The target is a VOC family protein.

Target sequence: MTIAAPIFTDALQVAVIVRDLDAAVRRYTHEYGVGPWAILEFNPDTVSDMVIDDAPASYAMRLAVANIGRLQIELIEPLDDTSIYAKHLAEHGQGLHHVALAVDDYSRAEQALRAKGHRIIMGGNHNGVTYSYFSTDDDLGFPVELYSAPPRGKPDAVYPPEAELGGT

Starting nanobody, numbered sequentially rather than by an antibody scheme: QVQLVESGGGMVQPGGSLRLSCAASGFTLSNYVMSWVRRAPGKGPEWVSVIYNFWDLMSYADSVEGRFTISRDNAKNTLYLQMNSLKPEDTALYYCARHLGGTTPGLKYWGQGTQVTVSS

The two are predicted to dock like this:
């Protein structure tokens, strides 16, 4: 039995769908000590080339990211009823949704996943970085997210808005 | 053992510039979320800026936005704060801090600080 060549080189992020981003960010911060959070809004004004199921589409969400060690936690509140996040929320409620994995070459990794029969179930381009979700949930237990390059840009907000170092 | 050593502070006239450095040892700086924090005389700590390690994301306090730039050099394991258009209210002891992901207060590890004094 032959072992396939590796596609993925690191685990970058796990993502959780939430109903109320502000409440979730506050709970993670004040009750579990996870933060600070970078908060962004993704919508057709901030993201280009939006797709769902390999076809042009529009969707919107608010998201927040923070580190636990080297792993990023992403919290996502869908702002529509069309995205894969909104679908998850409707079918499962709040919970873990996807894992972002690192690859050496985005185009080669996309080709490898497509050769296995997967399609892009959602994606877009933010600040010159393509992000794509693949239909890997039946194979791997979750959709895989790939980035074309390390994500970048200024967050729309930070929480806590002023670092609380003196409040120890 | 984790250590953070800030440098580059000094006296400068209003409108001047300084670049602060934070040399990290005992850990790989690029693996962590890092911040600059300042403490003005008689005041508590004030968060200044943050840089994330796997997104090219940075954020700044409103009071320094547009004037300060956070960056890092992974080869030198060093964090920087470029401070331009300095004002007297920027006078403070400046610390770099490593966020301890998943723990409160999140900024557990601090250096000893470097003094910035902006006065005419």

All structures and binding outcomes here are computed predictions, not laboratory measurements.

Step 1. Do the binder substitutions Y32→F and Y52→R rate as positive, negative or null for affinity?

Prediction: Null, most likely. Position 32 has no lasting contact either way. In CDR2, R52 still rests against target A38 but loses tyrosine's hydrogen bonds to the backbone of P36 and A38, suggesting those bonds are dispensable.

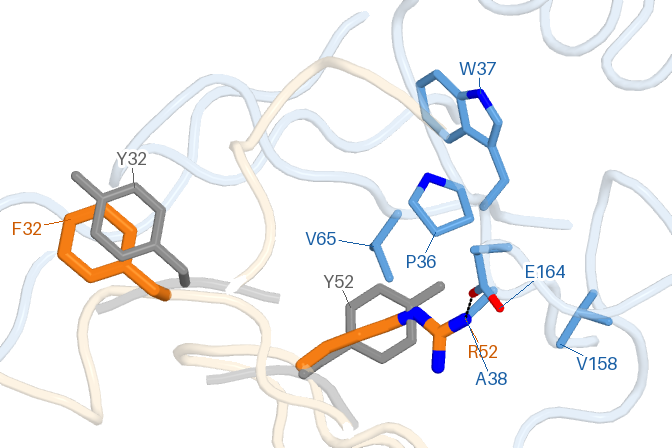
Y52→R and Y32→F with target P36, W37 and A38; old side chains are gray, new ones orange and target residues blue. These views use one predicted model apiece and draw its polar contacts as dashes; only those that persist from model to model count as bonds in the text.

Step 2. Do W55→F, G101→A and T103→D strengthen the binder's hold?

Prediction: No, binding gets weaker, and the complex cannot be modelled reliably. W55 lies against target L40, L63, V65 and P151 and hydrogen-bonds to Q72. Phenylalanine is smaller and lacks that donor, a plausible cost, though the CDR3 substitutions may contribute.

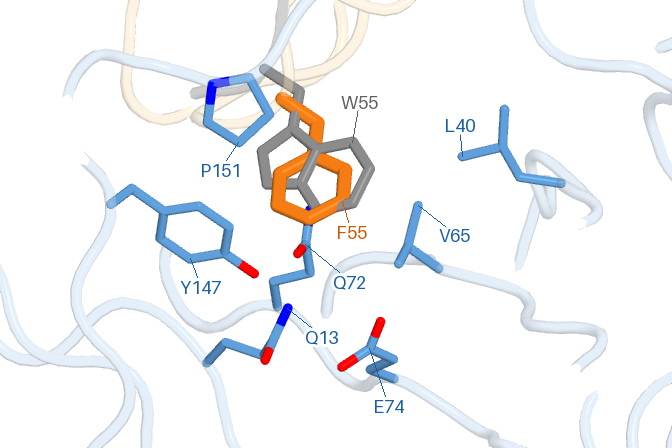
W55→F with target L40, V65, Q72 and P151.

Step 3. Do V33→D, L57→G and H99→I give a stronger binder, a weaker binder or no change?

Prediction: Weaker binder, with no dependable placement on the target. All three original residues touch it: V33 at N67, L57 at R152 and G153, and H99 at P36. Disturbing any of these could be responsible.

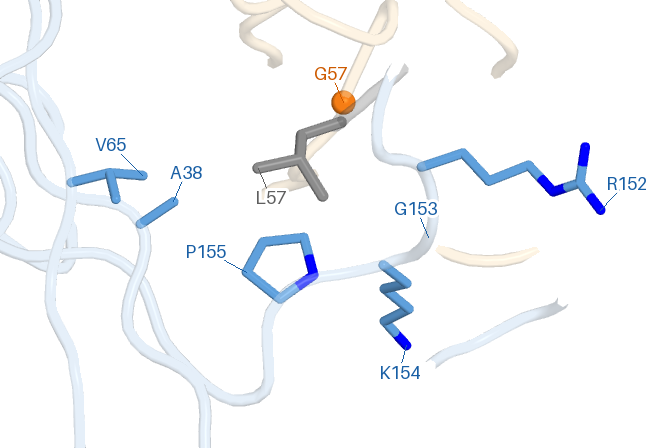
L57→G, laid onto the earlier pose, with target R152 and G153.

Step 4. Does binding rise after L57→E, S59→T and L107→F?

Prediction: No, it falls, and the new contacts are uncertain. Binder L57 and S59 line the target loop from R152 to P155. Glutamate may suit it less than nonpolar leucine, despite the nearby positive charges, but its effect is not isolated.

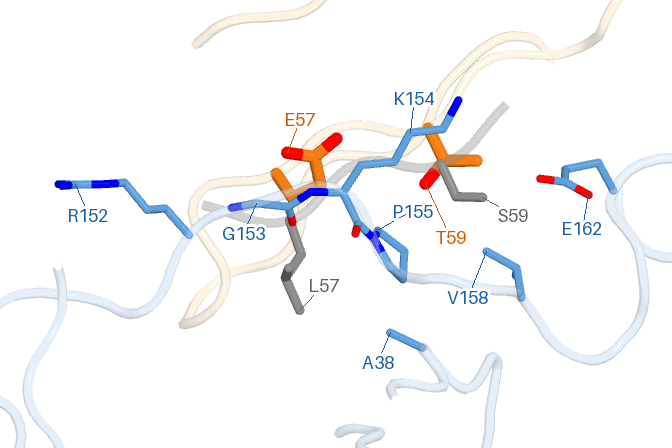
L57→E and S59→T with target R152, G153 and P155.

Step 5. How do Y52→F and T103→S change affinity?

Prediction: They probably raise it. Without the hydroxyl, F52 trades hydrogen bonds for contact with target P36, W37, A38 and V158, a nonpolar patch that should suit a plain aromatic ring. S103 meets target P160, whereas T103 only grazed G33. Either may help, and both enter the current lead.

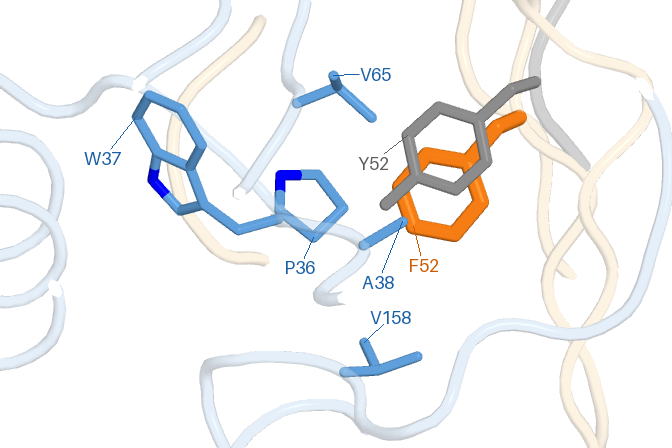
Y52→F with target P36, W37, A38 and V158.

Step 6. Are N31→E and S103→I positive, negative or null for affinity?

Prediction: Null, most likely. E31 adds a salt bridge to an existing contact with target R70, while I103 leaves target P160 and skims G33 to G35. The effects may cancel or both be small. Neither substitution is kept.

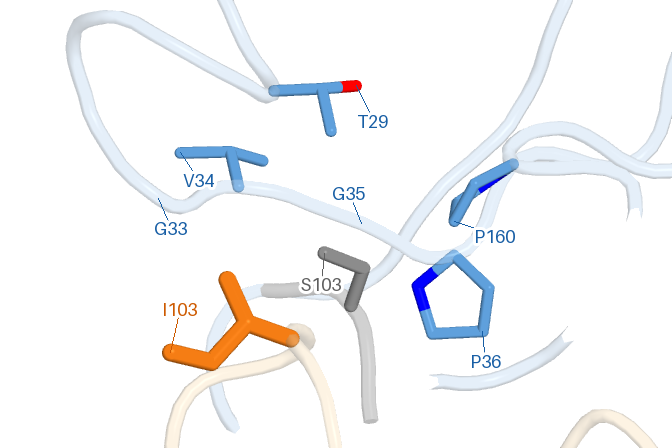
S103→I with target G33, V34, G35 and P160.

Step 7. Do F52→L and W55→Q tighten the binder's grip?

Prediction: No, binding weakens, and no trustworthy arrangement emerges. Both aromatic side chains go: F52 from the target's P36 patch and W55 from the surface around V65 and Y147. Smaller leucine and polar glutamine probably cover these areas poorly.

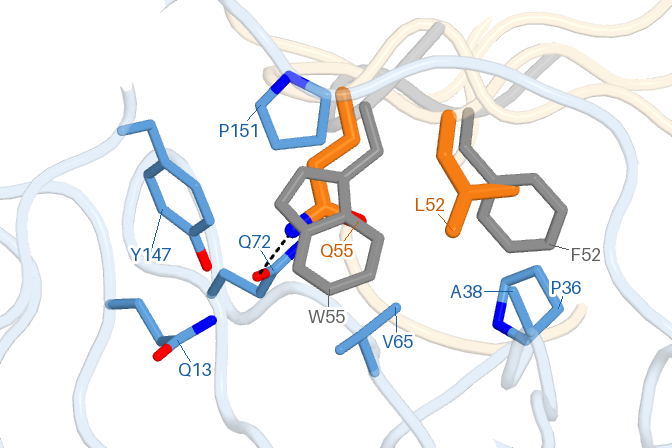
W55→Q and F52→L with target P36, V65 and Y147.

Step 8. Where do F52→Y and G102→A belong: stronger binder, weaker binder or no change?

Prediction: Weaker binder. Y52 keeps target P36 and V158 but loses W37 and A38, perhaps because its hydroxyl shifts the ring. A102 keeps a backbone hydrogen bond to target G33 but touches G35 instead of bonding to it. Either could carry the cost.

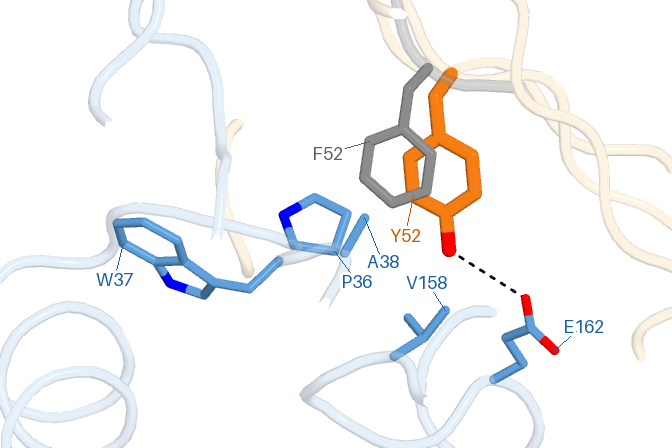
F52→Y with target P36, W37, A38 and V158.

Step 9. Does binding rise with D56→I and G102→A?

Prediction: Yes, it rises greatly, and both join the current lead. Where D56 only brushed the target, I56 leans on R152 and forms backbone hydrogen bonds with P151 and G153. Its branched side chain may favor the extended shape this pairing needs. A102 behaves as in step 8, and binder T104 gains a hydrogen bond to target G167. I56 is the likelier cause, though it is not tested alone.

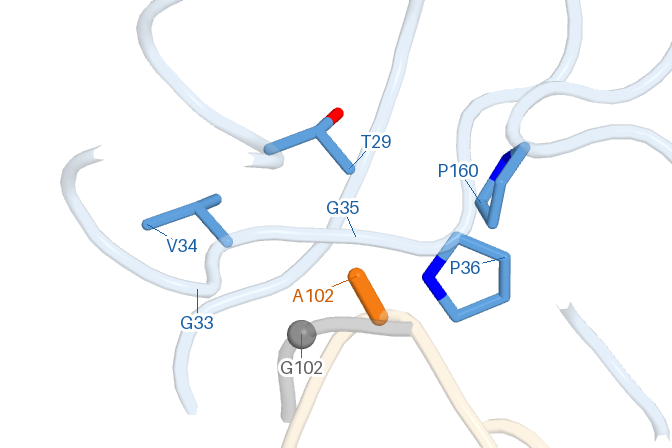
G102→A with target T29, G33 and G35.

Step 10. What do H99→A and S103→I do to affinity?

Prediction: They probably lower it. A99 still touches target P36 but offers less surface, and position 103 remains marginal. Binder A102 loses its hold on target G33 and G35, suggesting that CDR3 shifts.

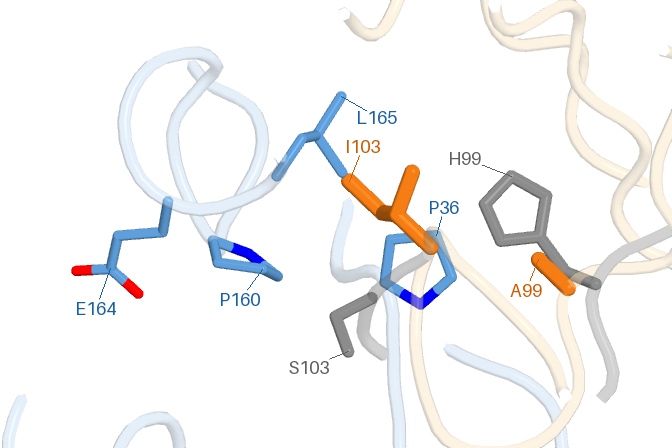
S103→I and H99→A with target P36, E164 and L165.

Step 11. Do V33→P and T104→G rate as positive, negative or null?

Prediction: Negative for affinity, most likely. T104 hydrogen-bonds to the backbone of target L165 and G167, whereas glycine makes no stable contact. P33 preserves contact with target P36, but binder N53 loses its hydrogen bond to target N67, so the damage may be shared.

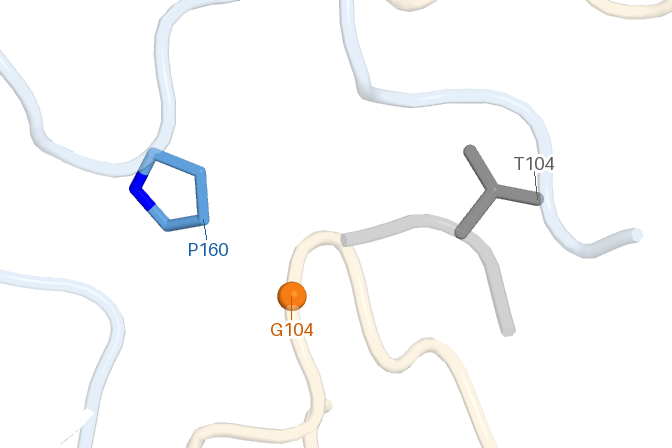
T104→G with target P160, the old binder laid onto the new pose.

Step 12. Do F54→W, L57→V and T104→V strengthen binding?

Prediction: No, it gets weaker. W54 additionally reaches target P150, but V57 exchanges target R152 and G153 for P155. V104 lacks threonine's hydroxyl and its hydrogen bonds, and binder W55 loses target L40 and Y147. The losses apparently outweigh the gains.

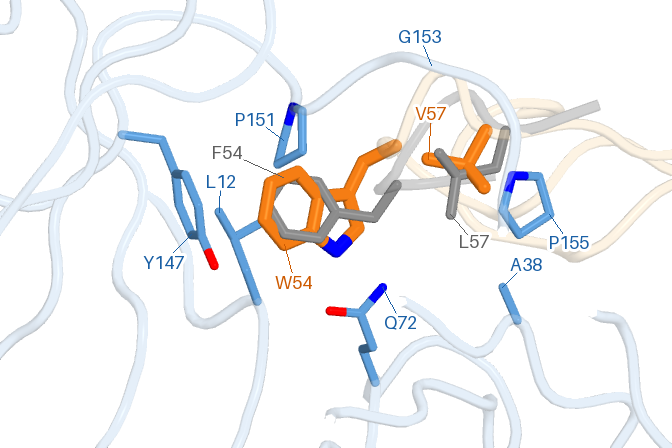
F54→W and L57→V with target L12, Y147, G153 and P155.

Step 13. Do T104→N and P105→S make a stronger binder, a weaker binder or no change?

Prediction: No change, so the current lead stays. N104 touches target G166 but drops the hydrogen bonds to L165 and G167, while position 105 remains out of steady contact. Losing those bonds therefore seems insufficient to explain steps 11 and 12.

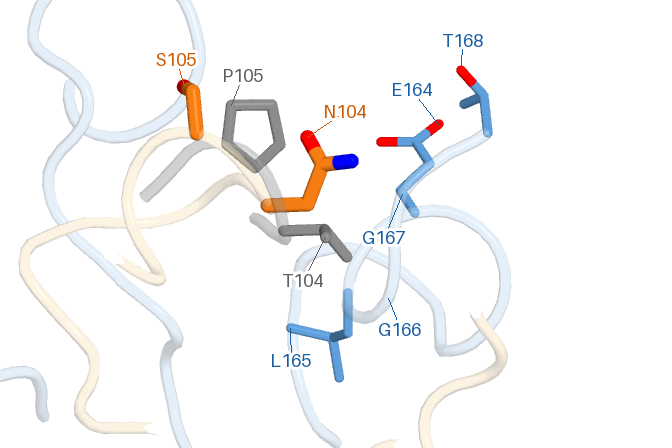
T104→N and P105→S with target L165, G166 and G167.

Step 14. Does binding rise after F54→Y and S59→T?

Prediction: No, it falls. Y54 swaps target Q72 for P150, and T59 adds target V158 while keeping P155. The extra hydroxyl or methyl may fit poorly, but the contacts offer no clear explanation.

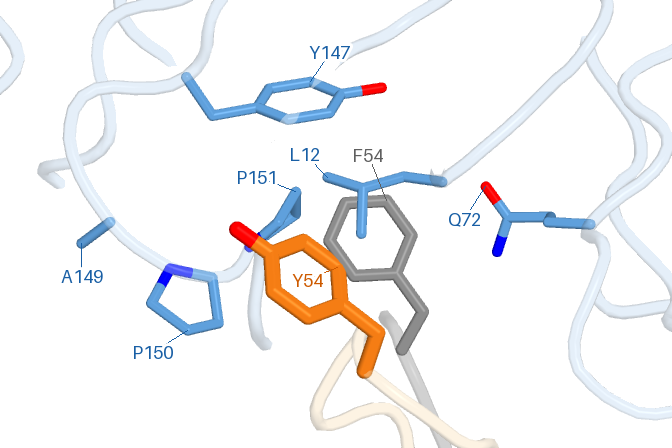
F54→Y with target L12, Q72, Y147 and P150.

Step 15. How do N53→T, F54→R and S103→G change affinity?

Prediction: They probably raise it, and all three enter the current lead. R54 leaves target Y147 and P151 to form a salt bridge with D10 and a hydrogen bond to the R70 backbone, despite R70's like charge. T53 touches target N67 without the former hydrogen bond. Flexible G103 may help binder A102 regain its backbone bond to target G35. The credit cannot be divided.

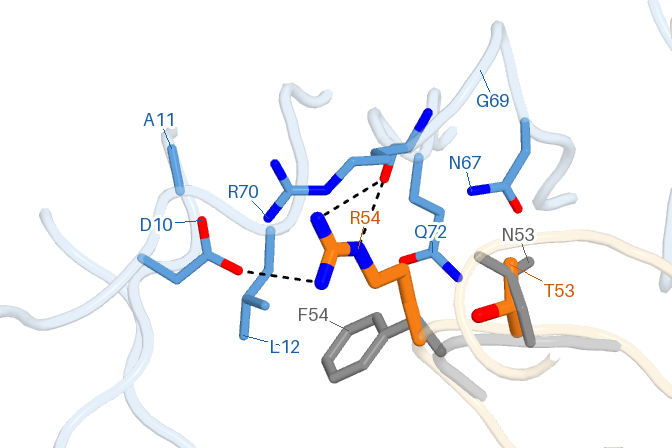
F54→R and N53→T with target D10, N67 and R70.

Step 16. Are R54→F, A102→G and T104→K positive, negative or null for affinity?

Prediction: Negative, most likely. F54 recovers target Y147 and P151 but forfeits the D10 salt bridge. G102 loses target T29 and G35, and K104 loses the hydrogen bond to target L165. The cost may lie in either binder loop.

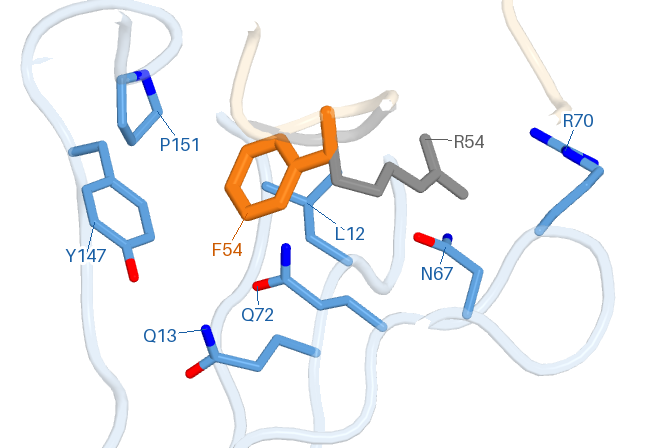
R54→F with target L12, R70, Y147 and P151.

Step 17. Do I56→L and G101→S strengthen the binder's hold?

Prediction: No, it weakens. L56 keeps the backbone pairing and adds target P150, while S101 loses glycine's faint contacts. Hydrogen bonds from binder W55 to target Y147 and binder A102 to target G35 disappear, hinting that the substitutions unsettle their neighbors.

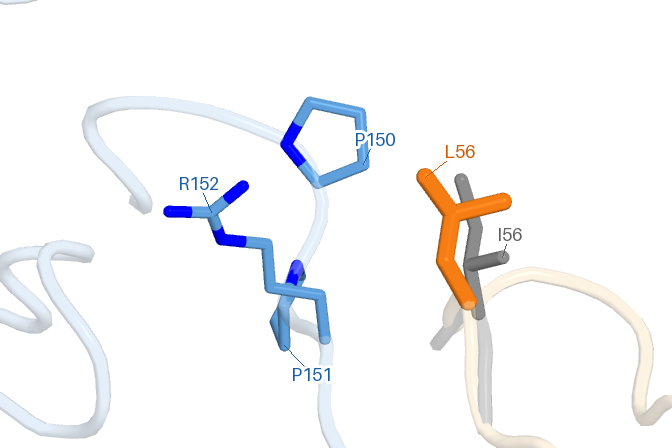
I56→L with target P150, P151 and R152.

Step 18. Where do N31→D, R54→F and K108→A belong: stronger binder, weaker binder or no change?

Prediction: No change, and none is kept. D31 gains a salt bridge to target R70 as F54 trades the one to target D10 for nonpolar contacts. Position 108 has no lasting contact. Either the changes offset each other, or arginine's advantage at 54 is small.

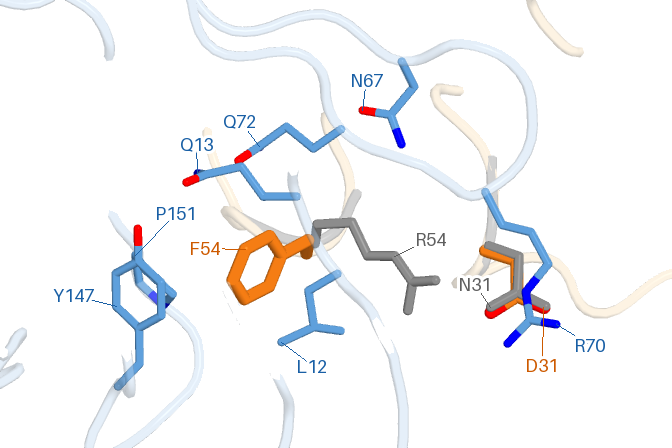
R54→F and N31→D with target L12, R70 and Y147.

The best design overall comes from step 15. It carries Y52→F, N53→T, F54→R, D56→I, G102→A and T103→G, has a confidently modelled interface, and is predicted to bind far better than the start.

Final sequence: QVQLVESGGGMVQPGGSLRLSCAASGFTLSNYVMSWVRRAPGKGPEWVSVIFTRWILMSYADSVEGRFTISRDNAKNTLYLQMNSLKPEDTALYYCARHLGAGTPGLKYWGQGTQVTVSS

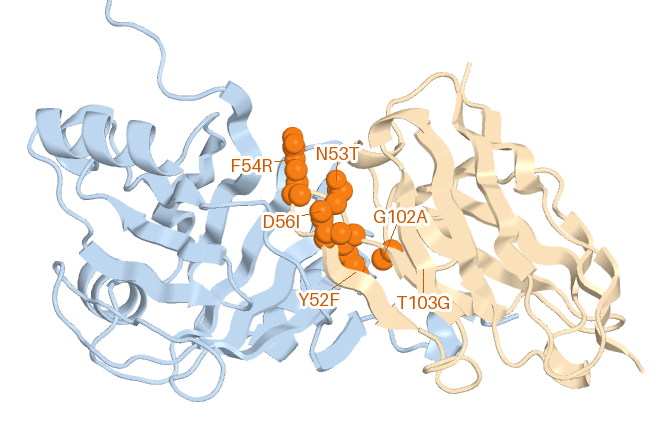
The final complex, with the target pale blue, the binder pale orange and side chains that differ from the start as orange spheres.

The predictions favor an interface carried by binder CDR2. They prefer phenylalanine at 52 on the target's nonpolar P36, W37, A38 and V158 patch, and tryptophan at 55 against target L63, V65, Q72 and Y147. Isoleucine at 56 and leucine at 57 suit the target loop from P151 to G153. Arginine at 54, accompanied by threonine at 53, reaches target D10, although phenylalanine does as well in a variant with aspartate at 31.

In CDR3, the favored combination is histidine at 99, glycine at 101, alanine at 102 against target G33 and G35, a small residue at 103, and threonine or asparagine at 104. Because the substitutions come in groups, each preference is an inference. The predictions discourage shrinking W55, replacing L57, or putting larger aromatic rings at 54, and an added contact or salt bridge does not by itself signal better predicted binding.